# Binding a DUF2283 domain-containing protein

The target is a DUF2283 domain-containing protein from the DPANN group: MNKITIDYDNEGDVLYISFGEPKESITEEINNIGIRLDEKTNELTGITIINFLKEIKKGNKPIEISV

The starting minibinder is: GLSEEQRAELERFIEEILERHPMKTPEDAAEALREFLSRLPDDYTPEEKIEAMAMYAIRLVRAYNGSADYEWEVEIRIR

The predicted pose of the binder on its target:
Amino acid sequence: MNKITIDYDNEGDVLYISFGEPKESITEEINNIGIRLDEKTNELTGITIINFLKEIKKGNKPIEISV
Amino acid sequence: GLSEEQRAELERFIEEILERHPMKTPEDAAEALREFLSRLPDDYTPEEKIEAMAMYAIRLVRAYNGSADYEWEVEIRIR
Repeated sequence: MNKITIDYDNEGDVLYISFGEPKESITEEINNIGIRLDEKTNELTGITIINFLKEIKKGNKPIEISV
Repeated sequence: GLSEEQRAELERFIEEILERHPMKTPEDAAEALREFLSRLPDDYTPEEKIEAMAMYAIRLVRAYNGSADYEWEVEIRIR
């Protein structure tokens, strides 16, 4: 059975997503998003989103504040 | 959890995003994720936002790994 595990750390506001069993992986960090890839097959094995809820709030266009 | 209306709206967002984003590189996946996050309504509860990510994760991994018929079982843990 293939399992997607989604683990949210409320204290740090970090969302961890894992696809399947733990494997030796490389991580490509692109800003606040980590993309984990199987070292041999290059398949997607995981995702990390730092500031998960905060990033959603940033994307919704709040009242504009001029500087 | 997510209402029937929320799920329908999310399925529409997910389809639109995946149609516009190639899924071949980590940058592709990151861009698709960032767009999804930017369009996810802020007034969803934290649990609803996490459930929305579960729906998206299934579609994303199928697109990236090329495993469209692959069945995934989702487990959500909130700490």

All structures and effects described here are computed predictions, and real binding may differ.

## The helical face and its flanking loop

Swapping in L33Y, A57N and I78T is predicted to leave the binder weaker than the parent sequence (the best design so far, kept until a candidate beats it). The binder's L33, in helix 2, lies against target I33 and I47; tyrosine shifts toward target I17 and I49. In helix 3, N57 trades target F19 for I4, while T78 on the binder's strand only grazes target Y8. Polar groups probably suit these hydrophobic surroundings poorly.

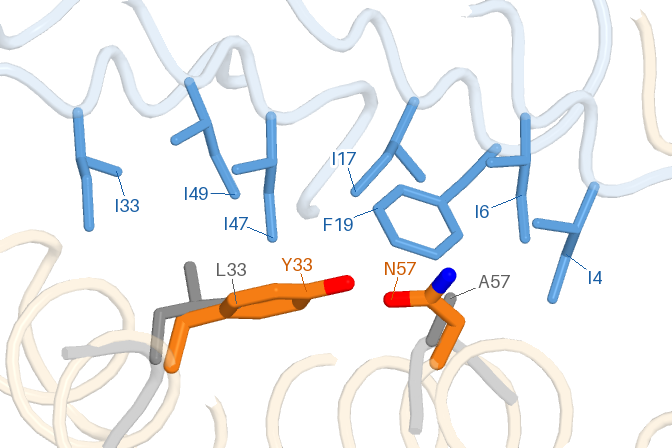
L33Y and A57N near target I17, F19, I47 and I49, with old side chains gray, new ones orange and target residues blue. Here and below, any dashes link polar atoms that lie close in one sampled model; only those that persist from model to model count as bonds in the text.

The binder bearing P26S, L40Q and R79A is expected to engage the target less tightly than the parent sequence does. In helix 2, S26 hydrogen-bonds to target E28 but loses proline's contact with target L37. The loop residue Q40 still meets target I56, though with a polar side chain. A79 keeps the binder's strand pairing but gives up a salt bridge to target D7.

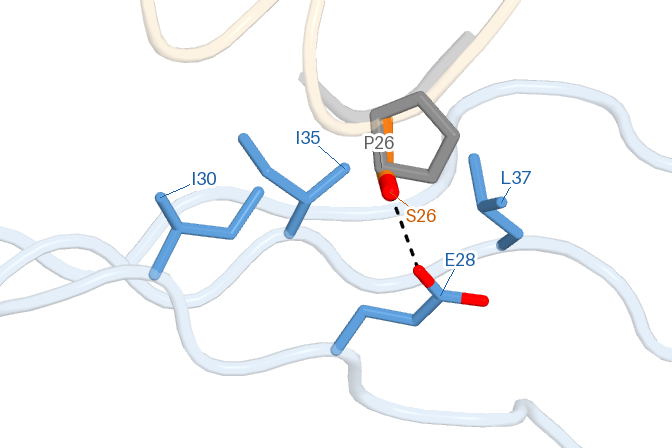
P26S beside target E28, I35 and L37.

Versus the parent sequence, the L40M, D42S, E73A variant is predicted to bind about equally well. M40 keeps a hydrophobic side chain on target I56, and S42 moves from target N60 to I56. A73 loses touch with target M1 but retains backbone hydrogen bonds to target N2 and I4, which may matter more.

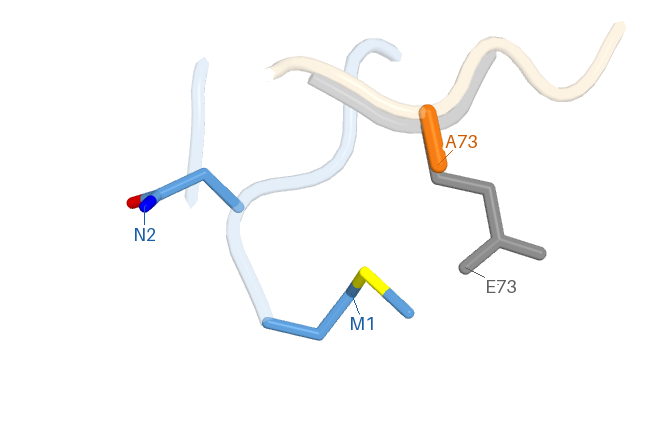
E73A beside target M1 and N2.

If we introduce K49Q, I58V and E71L, we expect steady binding. In helix 3, Q49 covers target F52, L53 and I56 as lysine does, suggesting that charge is dispensable there. V58 still reaches target I4, and binder position 71 only brushes target N2 with either side chain.

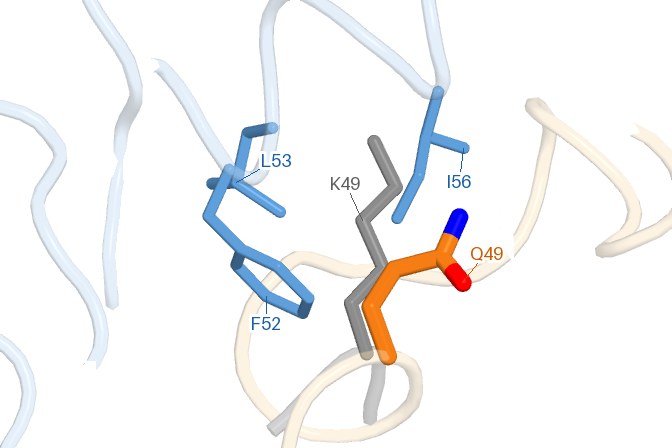
K49Q against target F52, L53 and I56.

## The end of helix 3 and the paired strand

Predicted binding under N65Q, E71K and E73Y is impaired. The binder's N65, in helix 3, hydrogen-bonds to the backbone of target L44, and the longer glutamine does too. K71 gains a backbone hydrogen bond to target N2, and Y73 leaves target M1 to rest on N2 and K3. These contacts do not explain the decline.

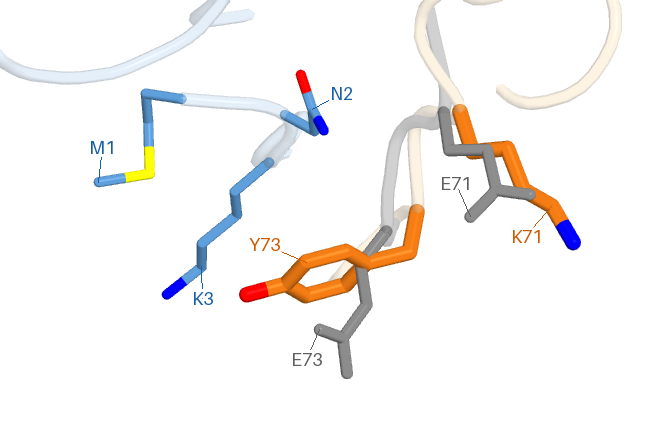
E73Y and E71K near target M1, N2 and K3.

Swapping in D42P, N65M and W72Y is predicted to give a weaker binder. P42 loses contact with target N60. M65 lies against target L44, but methionine cannot replace the amide's hydrogen bond. On the binder's strand, Y72 keeps target N2 and I4 while relinquishing K3 and F19. Any of these losses could contribute.

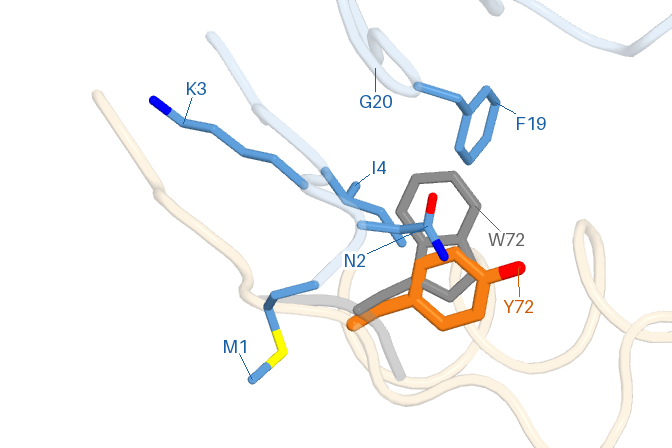
W72Y among target N2, K3, I4 and F19.

The binder bearing V61D, W72Y and E75D is expected to engage the target more tightly, and it becomes the parent sequence. D61 stays against target F19 but leaves L44, which the binder's L60 now touches. Y72 hydrogen-bonds to target N2, and binder D69 to the backbone of target M1. D75 keeps the strand pairing without glutamate's salt bridge to target K3. The new hydrogen bonds may help, but W72Y also appears in the previous, weaker candidate, and no edit can be credited alone.

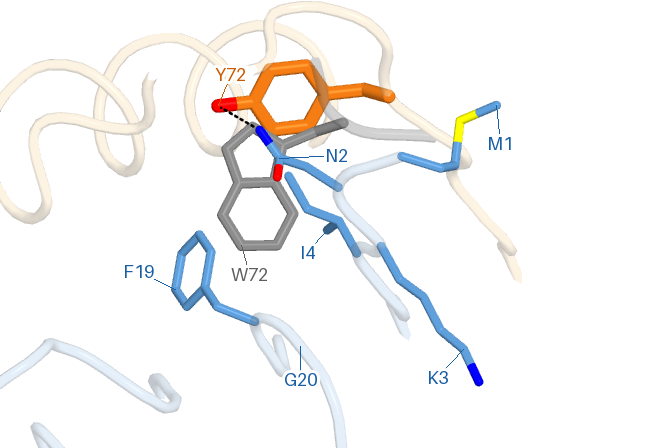
W72Y near target M1, N2, I4 and F19.

## Helix 2 and the adjoining loop

Versus the parent sequence, the A29S, L33Y, L40K variant is predicted to be much the weaker binder. S29, like alanine, only skims target I35, and Y33 keeps leucine's partners, target I33 and I49. However, K40 lets go of target I56, and the binder's L37 loses target I49 and F52. A charge at position 40 and a bulky ring at 33 plausibly unsettle this hydrophobic patch.

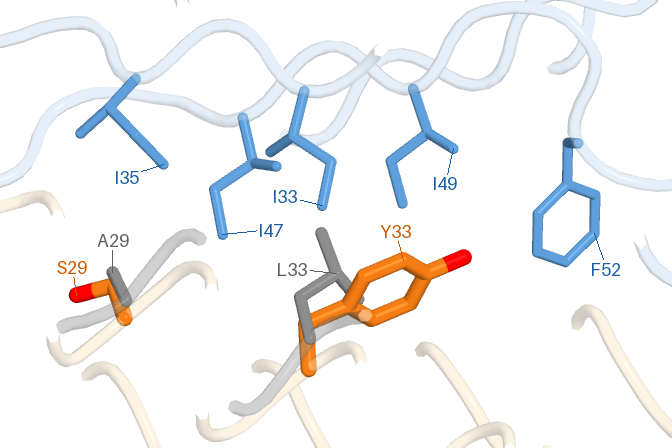
L33Y and A29S near target I33, I35, I47 and I49.

If we introduce L33F, L40I and Y64L, we expect looser binding. F33 reaches target I17, I47 and I49, and I40 keeps target I56 but drops the backbone hydrogen bond to N60. In helix 3, L64 loses target L37, and the neighbouring N65 detaches from target L44. Phenylalanine lacks tyrosine's hydroxyl, so bulk may be the shared difficulty at position 33.

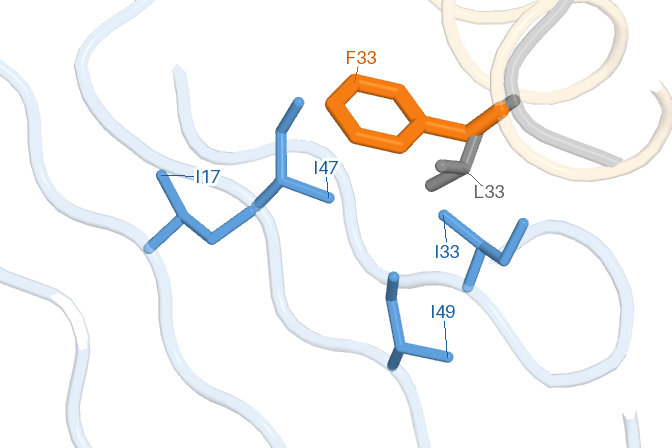
L33F among target I17, I33, I47 and I49.

Predicted binding under I17T, D42P and K49H is improved, and this candidate becomes the parent sequence. Binder position 17, in helix 1, has no lasting target contact before or after. P42 moves from target N60 to P62, and H49 adds target L53 to F52 and I56. The binder's R39 now hydrogen-bonds to the backbone of target K61 and I63, and binder F13 meets I63. Engaging this target loop may explain the gain, although D42P also occurs in an earlier, weaker candidate.

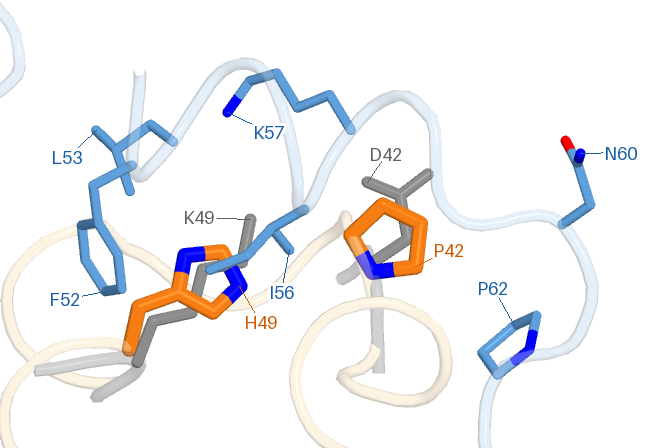
K49H and D42P near target F52, L53, I56, N60 and P62.

## The rim of the interface

Swapping in P26A, N65M and D75T is predicted to weaken the binder. A26 no longer reaches target L37, while T75 preserves the strand pairing. M65 loses its hold on target L44, and the binder's D69 releases target M1 and N2. Methionine at 65 again accompanies a decline, suggesting that the amide helps anchor helix 3.

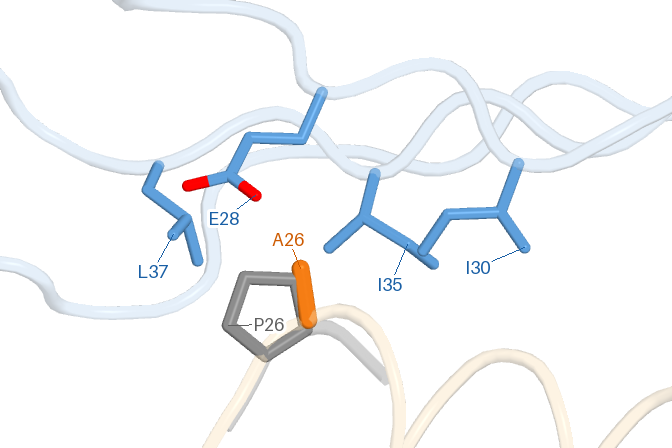
P26A beside target E28, I35 and L37.

The binder bearing P26A, Y44F and V74A is expected to engage the target about as tightly as the parent sequence does. A26 again loses target L37, but the loop residue F44 settles against target I65, and helix 1 gains hydrogen bonds to target S66. A74, like valine, makes only glancing contact. Proline at 26 is apparently dispensable, unless these gains mask its loss.

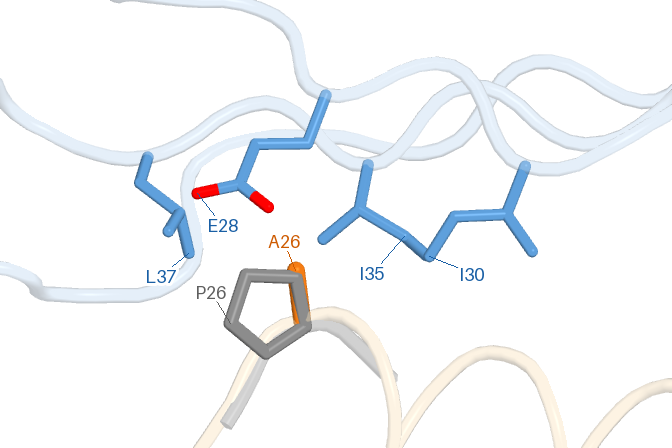
P26A near target E28, I30, I35 and L37.

Versus the parent sequence, the R34S, L60I, D61A variant is predicted to bind far more weakly. The binder's R34, in helix 2, hydrogen-bonds to target N32 and the backbone of I30; the short serine makes neither bond. I60 moves from target L44 to I47, while A61 still touches target F19. Losing arginine's reach is a plausible cause, though not an isolated one.

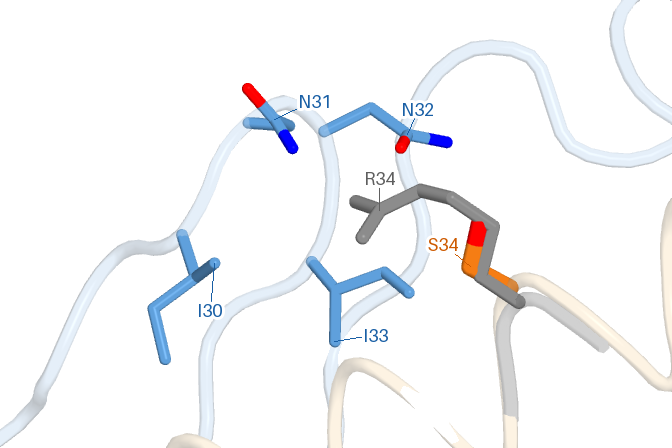
R34S beside target I30, N32 and I33.

If we introduce I58V, D61V and D75E, we expect looser binding. V58 rests on target I4, V61 regains target L44, and E75 restores the salt bridge to target K3. These apparent gains come with losses elsewhere, including binder L33 against target I49. Since I58V is tolerated earlier, the result hints that at least one of the two aspartates is useful.

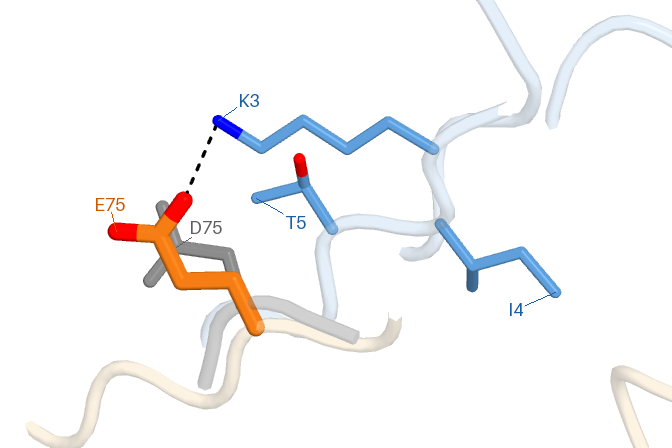
D75E beside target K3, I4 and T5.

## The target's loops and strand edge

Predicted binding under I58T, N65H and I78V is severely impaired. T58 brings a hydroxyl toward hydrophobic target I4, and V78, like isoleucine, hardly meets target Y8. H65 loses both the hydrogen bond and the contact with target L44, perhaps because its ring cannot fit where asparagine does.

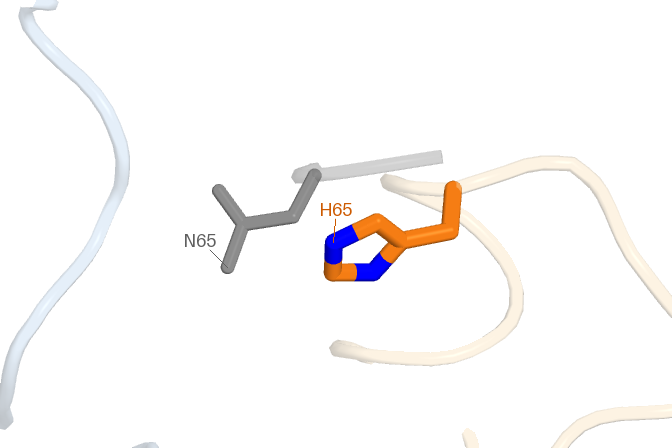
N65H, with the old binder laid onto the new pose and no target residue near enough to draw.

Swapping in R39Q, L40E and D69N is predicted to leave a weaker binder. Q39 abandons target K61 and I63, and binder F13 also loses I63. E40 regains a backbone hydrogen bond to target N60 but places a charge beside I56. N69 drops the hydrogen bond to target M1. The binder thus seems less secure at both the target's loop and its N-terminus.

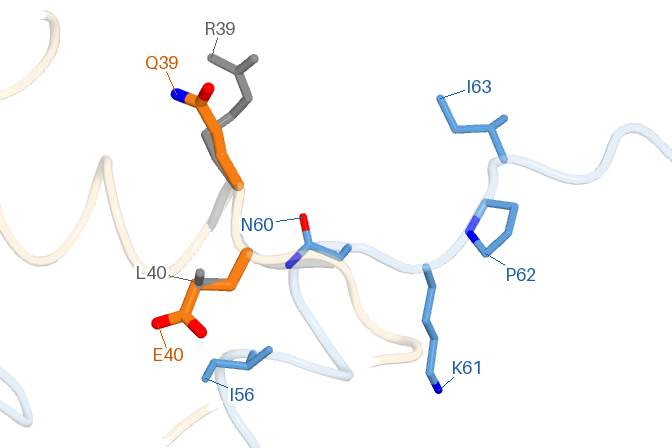
R39Q and L40E near target I56, N60, K61 and I63.

The binder bearing N65F, Y72W and I78Q is expected to engage the target far less tightly. F65 touches target E43 and L44 but cannot donate asparagine's hydrogen bond. W72 keeps target N2 and I4, yet the binder's D69 and E71 lose bonds to the target's N-terminus. Q78 contacts target Y8. The added contacts apparently do not compensate for the lost hydrogen bonds.

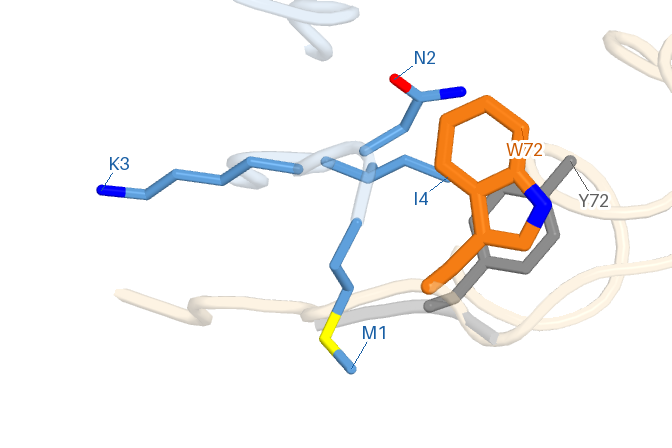
Y72W near target M1, N2, K3 and I4.

Versus the parent sequence, the F13S, S38G, D43E variant is probably an equally good binder, according to the prediction. S13 gives up target I63, position 38 only skirts the target's loop, and position 43 has no lasting contact either way. Binder R39 also loses its hydrogen bond to target K61, so neither that bond nor the F13 contact appears essential.

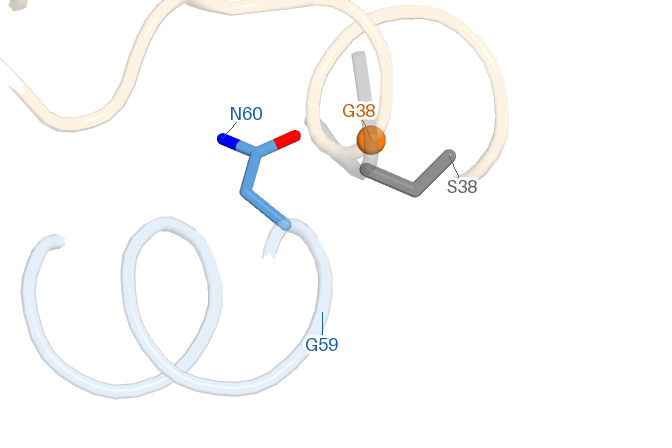
S38G beside target G59 and N60.

If we introduce R39K, L40Y and R77E, we expect looser binding. K39 keeps the positive charge but loses target K61 and I63, suggesting that arginine's shape matters. Y40 remains on target I56. E77 preserves the strand pairing but puts a negative charge near target D7, where repulsion is likely.

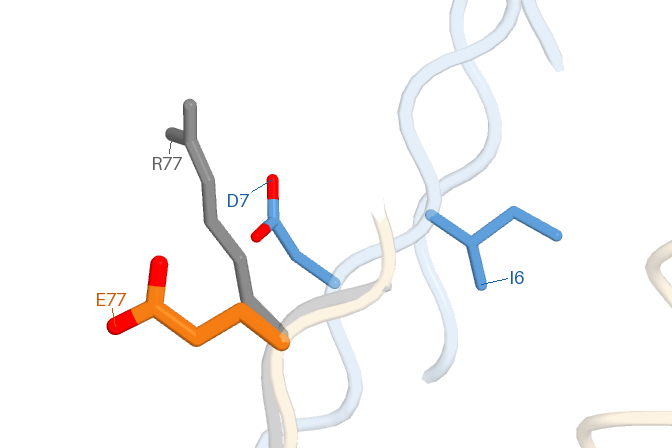
R77E beside target I6 and D7.

## The whole interface

The best design by prediction carries I17T, D42P, K49H, V61D, W72Y and E75D: GLSEEQRAELERFIEETLERHPMKTPEDAAEALREFLSRLPPDYTPEEHIEAMAMYAIRLDRAYNGSADYEYEVDIRIR

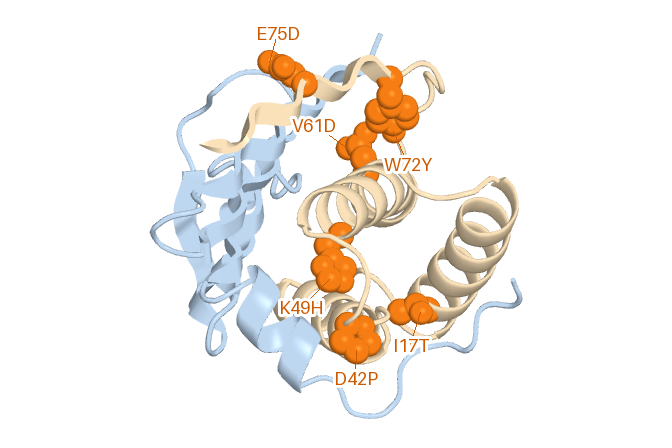
The final complex, with the target pale blue, the binder pale orange and side chains that differ from the start as orange spheres.

Because the edits come in groups, preferences at single positions remain inferences. The predictions favor a hydrophobic helical face, with binder L33, L37, M53 and A57 covering target I17, F19, I47, I49 and F52, and the ring of Y64 on target L37 and L44. Binder position 40 suits leucine or methionine against target I56. Aromatic rings at 33 and polar or charged residues at 40 appear only in candidates predicted to be weaker.

Around this core, the predictions favor specific polar side chains on the binder: N65 for the backbone of target L44, R34 for target I30 and N32, and R39 for the target's K61–I63 loop. Every replacement tried at 65 is larger than asparagine and accompanies a decline. D61, Y72 and D75 are favored as a set, as are T17, P42 and H49.

Finally, the predictions favor a binder strand whose positions 73, 75, 77 and 79 pair through the backbone with target N2 to N10. Arginines at 77 and 79 complement target D7, and an acidic side chain facing that aspartate is best avoided.